# Fitting a nanobody to a bacterial cytoskeletal protein

Our starting design is a 116-residue nanobody that rests all three of its binding loops, the CDRs, against a polymer-forming cytoskeletal protein from bacteria. The site it covers consists mostly of β-strands.

Target sequence: MANTTIGSSIVIEGEITSQEAVVVQGTVKGKIETSQSVFVENSATVEADVTGESVEVSGNVTGNVDAQTRVEIKAEGSMVGDVKSPRILIADGARYKGSIDMGQ

Starting nanobody: QVQLVESGGGLVQPRGSLRLSCAASGFIAGIRSVSWYRQAPGKEREMVSTIKRFSGETNYSDSVKGRFTISRDNAKNTVYLHMNSLKPEDTAVYYCNADRFSDSPWGQGTQVTVSS

Folding the sequences together gives this model.
């Protein structure tokens, strides 16, 4: 199982396009698009629109999230933006501001 | 920073049609909806139409409902306003506005004049 990790000291301003899972520990501004899962870890700051199969937020996300299957915001996670996903899980302690479109 | 550029305004006859475009460029992340507003001389800026990014839900002011249609082309980062059955009362500067989590930027506006 391959993934791509953006380490905690990395700052990317641009667009990330992948066919692998993307693990963010650093800073991404712009866009993250993958056909697989996106993991935004505790140390991460994401100021981007995110598209993936599933998206898990343990760090900070500002932007819109479009997931094919589910979005989970963990207890330590913080997100501001809109979510499109058939399922969303917001853990006790998570911070979320925005609108949710669970589709039809 | 994001730039919004309106185009397509002009002089048109009553009952005529016009298509406005609002093109977004630069740092476009976080746009949740795009709205058209208009401002006639001596009047307050008023909402005309809105389209939401994810749901695609559209809303129209009562004054334009049935005559105007908002749509978008995500590949071009552009939102359109198709204006039909135009009336002199539609004469205004039309502005687009993007709703973002951090700010709500405006375009410069495009003039629409419907002659009587």
């Amino acid at each position: 199982m391959a993934n791509t990790t953006i380490g905690s000291s990395i700052v990317i301003e641009g667009e990330i396009t992948s066919q692998e899972a993307v693990v963010v520990q650093g800073t991404v501004k712009g866009k993250i698009e993958t056909s697989q899962s996106v993991f935004v870890e505790n140390s991460a700051t994401v100021e981007a629109d995110v598209t993936g199969e599933s998206v898990e937020v343990s760090g900070n996300v500002t932007g819109n999230v479009d997931a094919q299957t589910r979005v989970e915001i963990k207890a330590e996670g913080s997100m501001v933006g809109d979510v499109k996903s058939p399922r969303i899980l917001i853990a006790d302690g998570a911070r979320y501001k925005g609108s949710i479109d669970m589709g039809q | 920073q994001v730039q919004l550029v309106e185009s397509g305004g002009g002089l048109v006859q009553p009952r005529g049609s016009l298509r406005l475009s609002c093109a977004a460029s630069g740092f476009i992340a976080g746009i949740r909806s795009v709205s058209w507003y208009r401002q006639a001389p001596g009047k307050e800026r008023e909402m005309v139409s809105t389209i939401k990014r994810f749901s695609g839900e559209t809303n129209y002011s009562d004054s334009v409902k049935g005559r105007f249609t908002i749509s978008r082309d995500n590949a071009k980062n552009t939102v359109y306003l198709h204006m039909n059955s135009l009336k002199p009362e539609d004469t205004a500067v039309y502005y687009c506005n993007a709703d973002r989590f951090s700010d709500s930027p405006w375009g410069q506006g495009t003039q629409v004049t419907v002659s009587s």

Every structure and outcome here is computed, and none is measured. Numbering runs sequentially along each chain and follows no antibody scheme.

In the binder's CDR1, F27 lies against target K29, and A29 against target A48. Binder G30 and I31 make backbone hydrogen bonds to target D49 and N64, respectively, while binder R32 rests on target D82 and forms a salt bridge with it. In CDR2, R53 pairs with target D49, and F54 spreads over target N64, V65, D66, D82, V83 and K84. From CDR3, F101 meets target V80. This design is our first lead, and each variant is built from, and compared with, whichever design leads at the time.

## 1. G30Y, R32F and F54Y

Can you tell me whether G30Y, R32F and F54Y together raise or lower predicted affinity?

Prediction: They lower it greatly.

No reliable pose emerges, so we have no new contacts to read. Phenylalanine cannot replace binder R32's salt bridge to target D82, and a large ring arrives at binder position 30, but we cannot divide the blame among simultaneous changes.

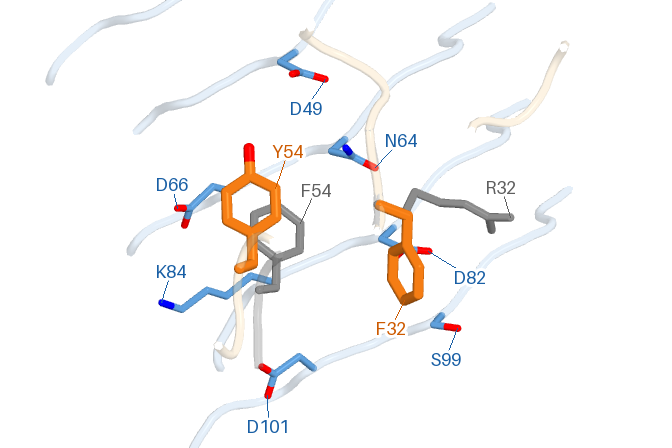
F54Y and R32F are overlaid on the earlier pose, with old side chains gray, new ones orange, and target residues, including N64, D82 and K84, blue. Only one of the repeated predictions is pictured each time, with dashes for its possible hydrogen bonds; only those that persist from model to model count as bonds in the text.

## 2. G30E

Say we put G30E into the binder. Should we expect a gain, a loss or no real change in binding?

Prediction: A large loss.

The glycine's backbone bonds to target D49, whereas the glutamate variant cannot be placed with confidence. A side chain may crowd this close approach, and a negative charge beside an aspartate could add repulsion.

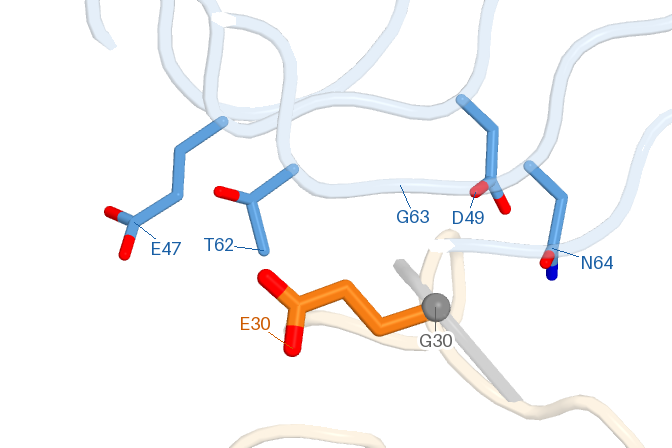
G30E is overlaid on the earlier pose near target E47, D49 and N64.

## 3. R32K

Is the R32K variant expected to keep, gain or lose binding?

Prediction: Likely to keep it, at about the same level.

Lysine preserves the charge, yet the salt bridge and packing with target D82 disappear, and no stable contact replaces them. The binder also adopts a different pose, so we cannot conclude that the two residues do the same job. The current lead keeps R32.

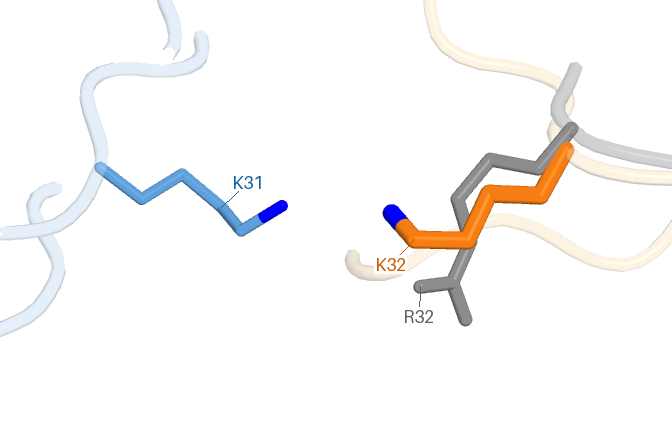
R32K appears with target K31, the old binder overlaid on the new pose.

## 4. G30Y, R32N and R53H

How is modelled binding affected by G30Y, R32N and R53H?

Prediction: Very negatively.

Both arginines that pair with target D82 and D49 are replaced, along with the glycine, and no dependable pose remains. Removing positive charge from this acidic patch plausibly hurts, although the glycine change might suffice alone.

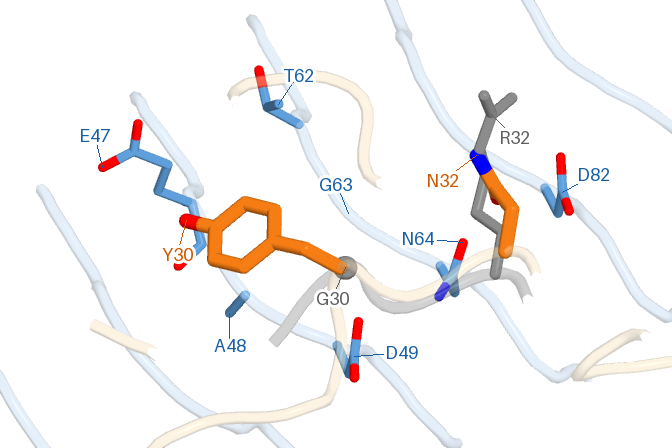
G30Y and R32N are superimposed on the earlier pose beside target D49, N64 and D82.

## 5. A29S, G30T and R53K

Would you say that A29S, G30T and R53K gain or lose predicted affinity against the current lead?

Prediction: They lose a great deal.

The original residues engage target A48 and D49; the variant's placement is uncertain. These changes look mild, but threonine branches right beside the backbone, where glycine may leave little spare room.

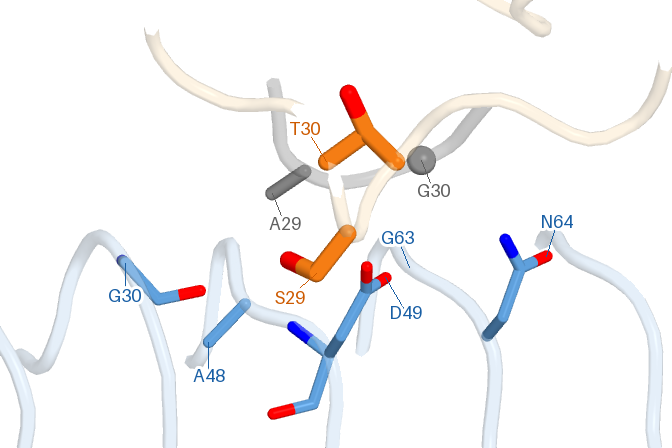
A29S and G30T are overlaid on the earlier pose near target A48, D49 and N64.

## 6. G30H

Suppose we introduce G30H alone. Gain, loss or no real change in computed binding?

Prediction: A heavy loss.

With no trustworthy pose, the backbone bond to target D49 can no longer be traced. Histidine fares like glutamate without carrying a negative charge. The likelier common cause is that this position needs glycine's small size or its backbone freedom.

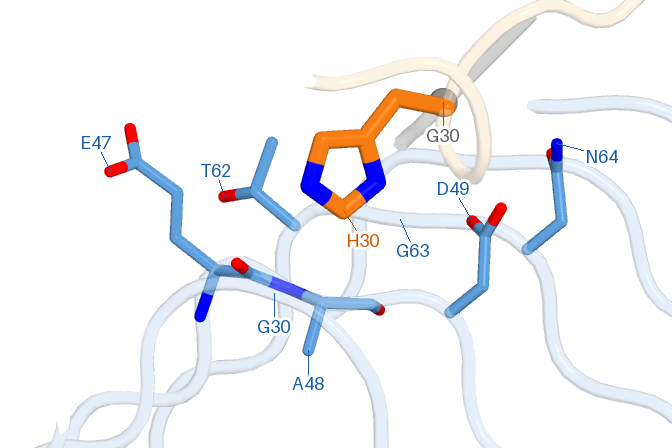
G30H is superimposed on the earlier pose among target D49, T62, G63 and N64.

## 7. F54I

Do you expect F54I to keep, gain or lose binding?

Prediction: Likely to gain binding.

Of the patch that phenylalanine covers, isoleucine retains only target N64 and K84. Elsewhere, binder R32 gains a hydrogen bond to target S99, while binder R53 loses its salt bridge to target D49. The smaller hydrophobic side chain may let the loops settle more comfortably, so a broader footprint need not be a better one. This variant becomes the current lead.

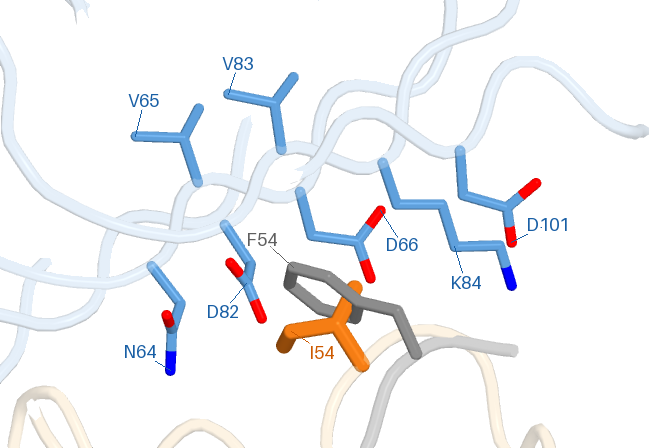
F54I is shown with target N64, D66, D82 and K84.

## 8. F27Y, G30A and I54K

What do F27Y, G30A and I54K do to predicted binding?

Prediction: They weaken it sharply.

In the current lead, F27 lies against target K29 and E47, and I54 against target N64 and K84. The variant has no convincing pose. The new lysine might repel target K84, and even alanine may be too much in place of glycine, but neither effect is isolated.

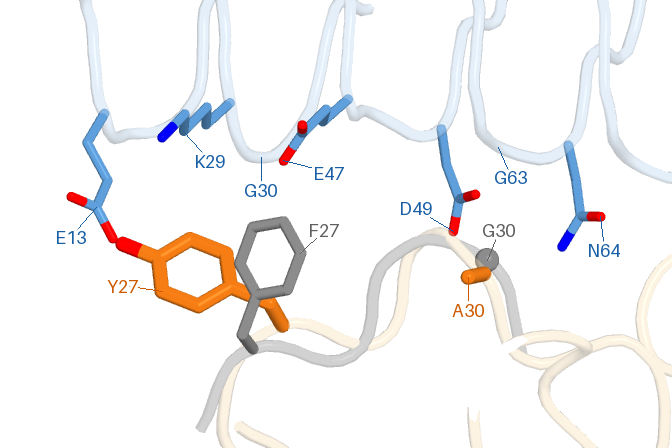
F27Y and G30A are overlaid on the earlier pose near target K29, E47 and D49.

## 9. I28T, R53S and S55G

Can you say whether I28T, R53S and S55G bring higher or lower modelled affinity?

Prediction: Higher affinity.

Binder position 28 grazes target D49 both before and after. Position 53 trades a glancing contact with target D49 for one with N64, and position 55 goes from resting on target D101 to merely brushing it and K84. Meanwhile, binder I54 gains packing against target D82, perhaps because its trimmed neighbors let it settle closer. All three changes enter the current lead.

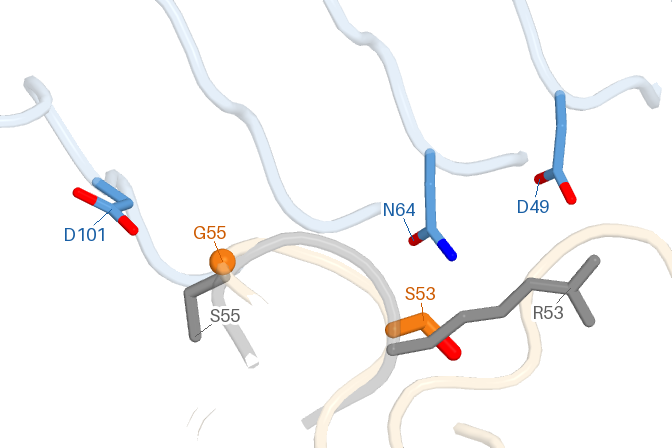
S55G and R53S are shown with target D49, N64 and D101.

## 10. F27Y, I31L and S53L

Say we build in F27Y, I31L and S53L. Gain, loss or no real change in expected binding?

Prediction: A large loss.

Binder Y27 keeps contact with target E47 but gives up K29. Binder L31 preserves the backbone bond to target N64, while L53 lacks even serine's light touch on that residue. These modest differences do not fully explain so large a drop.

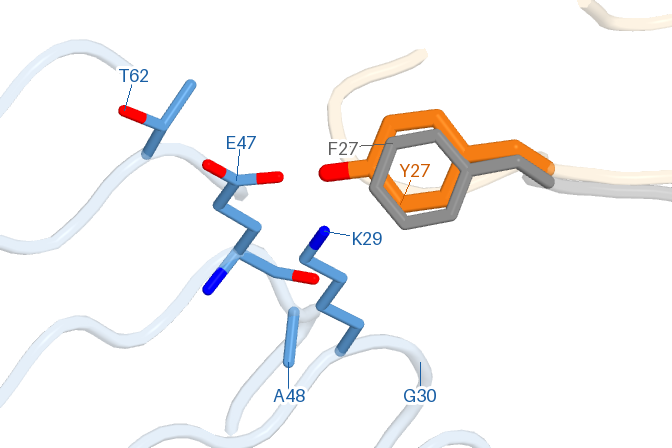
F27Y is shown beside target K29, E47 and A48.

## 11. A29N

Should we expect A29N to keep, gain or lose binding?

Prediction: Likely to lose much of it.

Alanine's methyl group sits against target A48, and with asparagine the complex has no reliable arrangement. A larger side chain may simply not fit beside the backbone hydrogen bonds of CDR1.

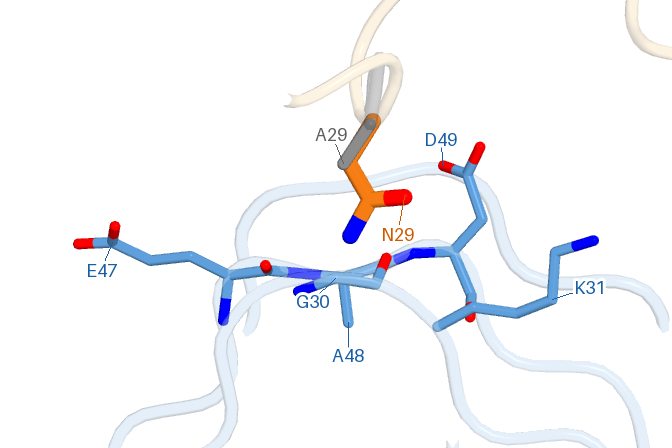
A29N is superimposed on the earlier pose near target E47, A48 and D49.

## 12. F27W, I54Y and G55S

How does computed binding respond to F27W, I54Y and G55S?

Prediction: It falls steeply.

Larger side chains replace binder F27, which meets target K29 and E47, and binder I54, which meets target N64, D82 and K84. Serine also returns at position 55. Crowding is a reasonable guess, but without a credible pose we cannot locate it.

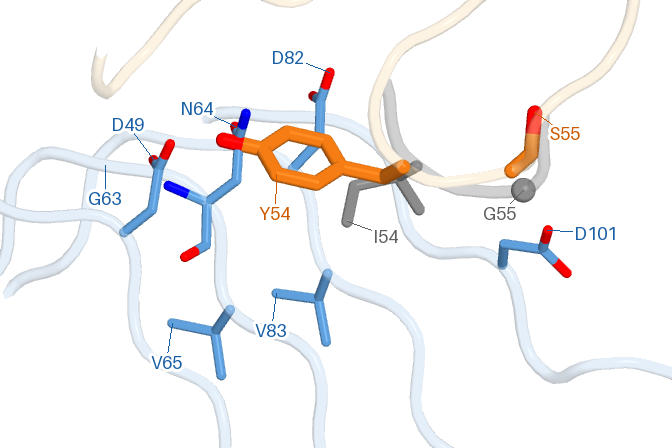
I54Y and G55S are overlaid on the earlier pose by target N64, D82 and D101.

## 13. F27G, A29M and G30P

Does a variant with F27G, A29M and G30P gain or lose predicted affinity?

Prediction: It loses affinity, by a wide margin.

No clear binding position survives. Glycine removes the ring lying on target K29 and E47, methionine adds bulk at target A48, and proline constrains the backbone that bonds to target D49 while removing its amide hydrogen. Any of these could contribute.

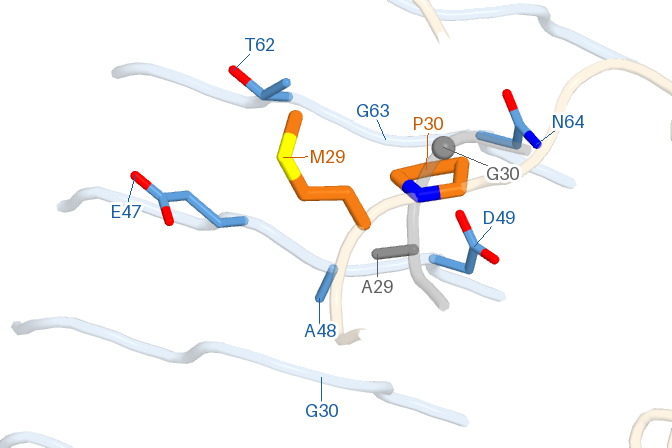
A29M and G30P are superimposed on the earlier pose near target A48, D49 and N64.

## 14. A29F

Suppose we make A29F alone. Gain, loss or no real change in modelled binding?

Prediction: A severe loss.

Alanine's contact with target A48 gives way to an uncertain pose. Since a hydrophobic ring fares as poorly as polar asparagine, size looks a better explanation than polarity.

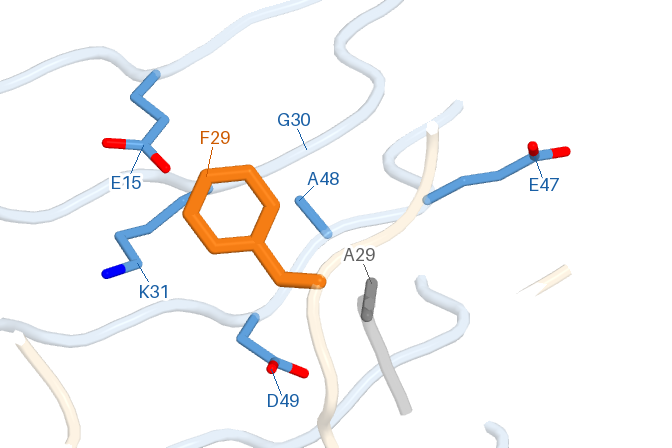
A29F is overlaid on the earlier pose among target K31, E47 and A48.

## 15. F27L, S53T and I54L

With F27L, S53T and I54L, is the nanobody expected to keep, gain or lose binding?

Prediction: Likely to gain binding.

Binder L27 holds on to target K29 and E47, so those contacts need no aromatic ring, and T53 still only skims target N64. Binder L54 keeps target N64, D82 and K84 and adds D66 and V83. Leucine branches farther from the backbone than isoleucine, which may help it reach the carbon portions of these residues, though no single change can claim the gain. All three are carried into the current lead.

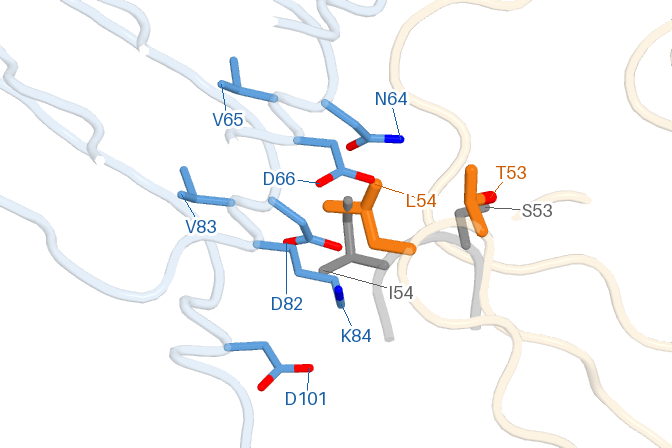
I54L and S53T are shown with target N64, D66, D82, V83 and K84.

## 16. A29L

How is expected binding affected by A29L?

Prediction: Negatively, and strongly so.

Where alanine fits against target A48, leucine leaves the binder without a dependable pose. Amide, aromatic and aliphatic replacements now agree, which strengthens the inference that space here is tight.

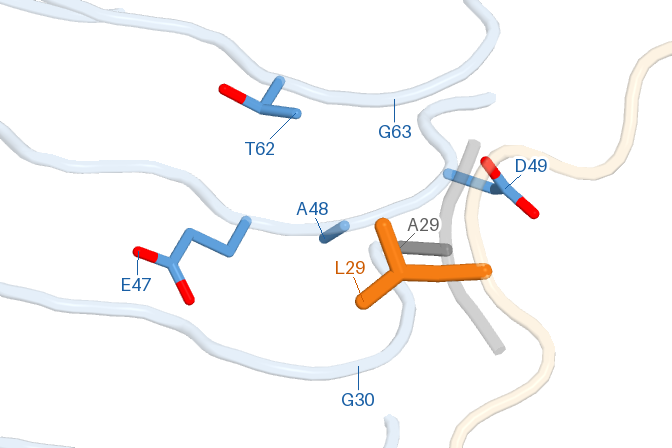
A29L is shown near target E47, A48 and D49.

## 17. G30A, R32P and F101R

Would you tell me whether G30A, R32P and F101R raise or lower computed affinity?

Prediction: They lower it drastically.

The variant cannot be positioned reliably. Proline cannot reproduce binder R32's bonds to target D82 and S99, and arginine puts a charge where binder F101 covers target V80, G81, K97 and G98. With the sensitive glycine also replaced, the causes remain entangled.

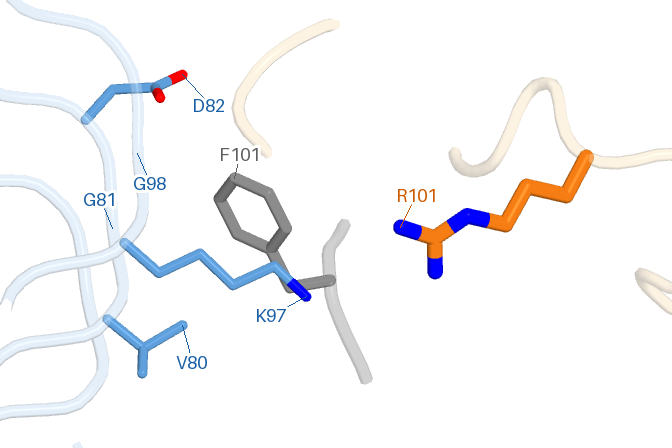
F101R is overlaid on the earlier pose beside target V80, G81, K97 and G98.

## 18. L27Y, T53M and F101M

Say we introduce L27Y, T53M and F101M. Gain, loss or no real change in predicted binding?

Prediction: A large loss.

Binder M101 reaches the same target residues as phenylalanine. Binder Y27 again keeps target E47 but loses K29, and M53 drops the faint contact with target N64. The resemblance to variant 10 casts suspicion on tyrosine at 27 and a larger hydrophobic residue at 53, without separating them or clearing M101.

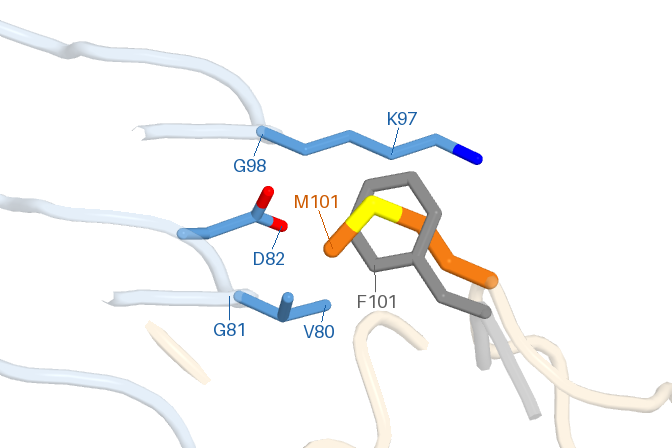
F101M is shown with target V80, G81, K97 and G98.

## 19. F101A

Would you expect F101A to keep, gain or lose binding?

Prediction: Likely to lose a great deal.

Alanine only grazes target V80 and no longer reaches G81, K97 or G98. The effect spreads: binder R32 loses its salt bridge to target D82 and its hydrogen bond to S99, and binder L54 loses target D66. Glycines expose a flat stretch of target backbone, and a ring lying there may steady the other loops too. The current lead keeps F101.

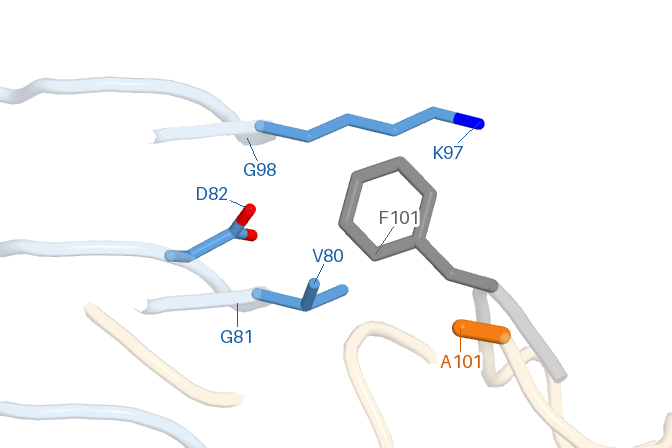
F101A is shown beside target V80, G81, D82, K97 and G98.

## What this target asks of a binder

The best design overall is variant 15, predicted to bind far better than the start. It carries F27L, I28T, R53T, F54L and S55G.

Final nanobody: QVQLVESGGGLVQPRGSLRLSCAASGLTAGIRSVSWYRQAPGKEREMVSTIKTLGGETNYSDSVKGRFTISRDNAKNTVYLHMNSLKPEDTAVYYCNADRFSDSPWGQGTQVTVSS

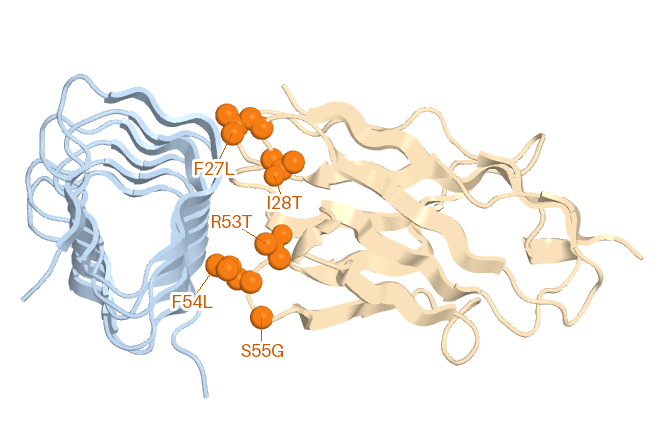
The whole final complex shows the target in pale blue and the binder in pale orange, with side chains that differ from the start as orange spheres.

The predictions favor a CDR1 that lies close against the target's strands. That means a small alanine at binder position 29 against target A48, glycine at 30, and backbone hydrogen bonds from 30 and 31 to target D49 and N64. Arginine at 32 suits target D82 and S99 in this pose, although lysine does about as well in a different pose of the starting design.

Around that segment, they favor hydrophobic side chains: leucine at binder position 27 against target K29 and E47, leucine or isoleucine at 54 on the patch around target N64 and K84, and phenylalanine at 101 over target V80, G81, K97 and G98. Compact residues at binder positions 53 and 55 accompany improvement, and the original salt bridge to target D49 appears dispensable.

Above all, the predictions argue against replacing binder G30, putting bulk at 29 or cutting F101 down to alanine. Tyrosine at 27 or 54 and leucine or methionine at 53 also deserve caution, though that evidence comes only from combined changes.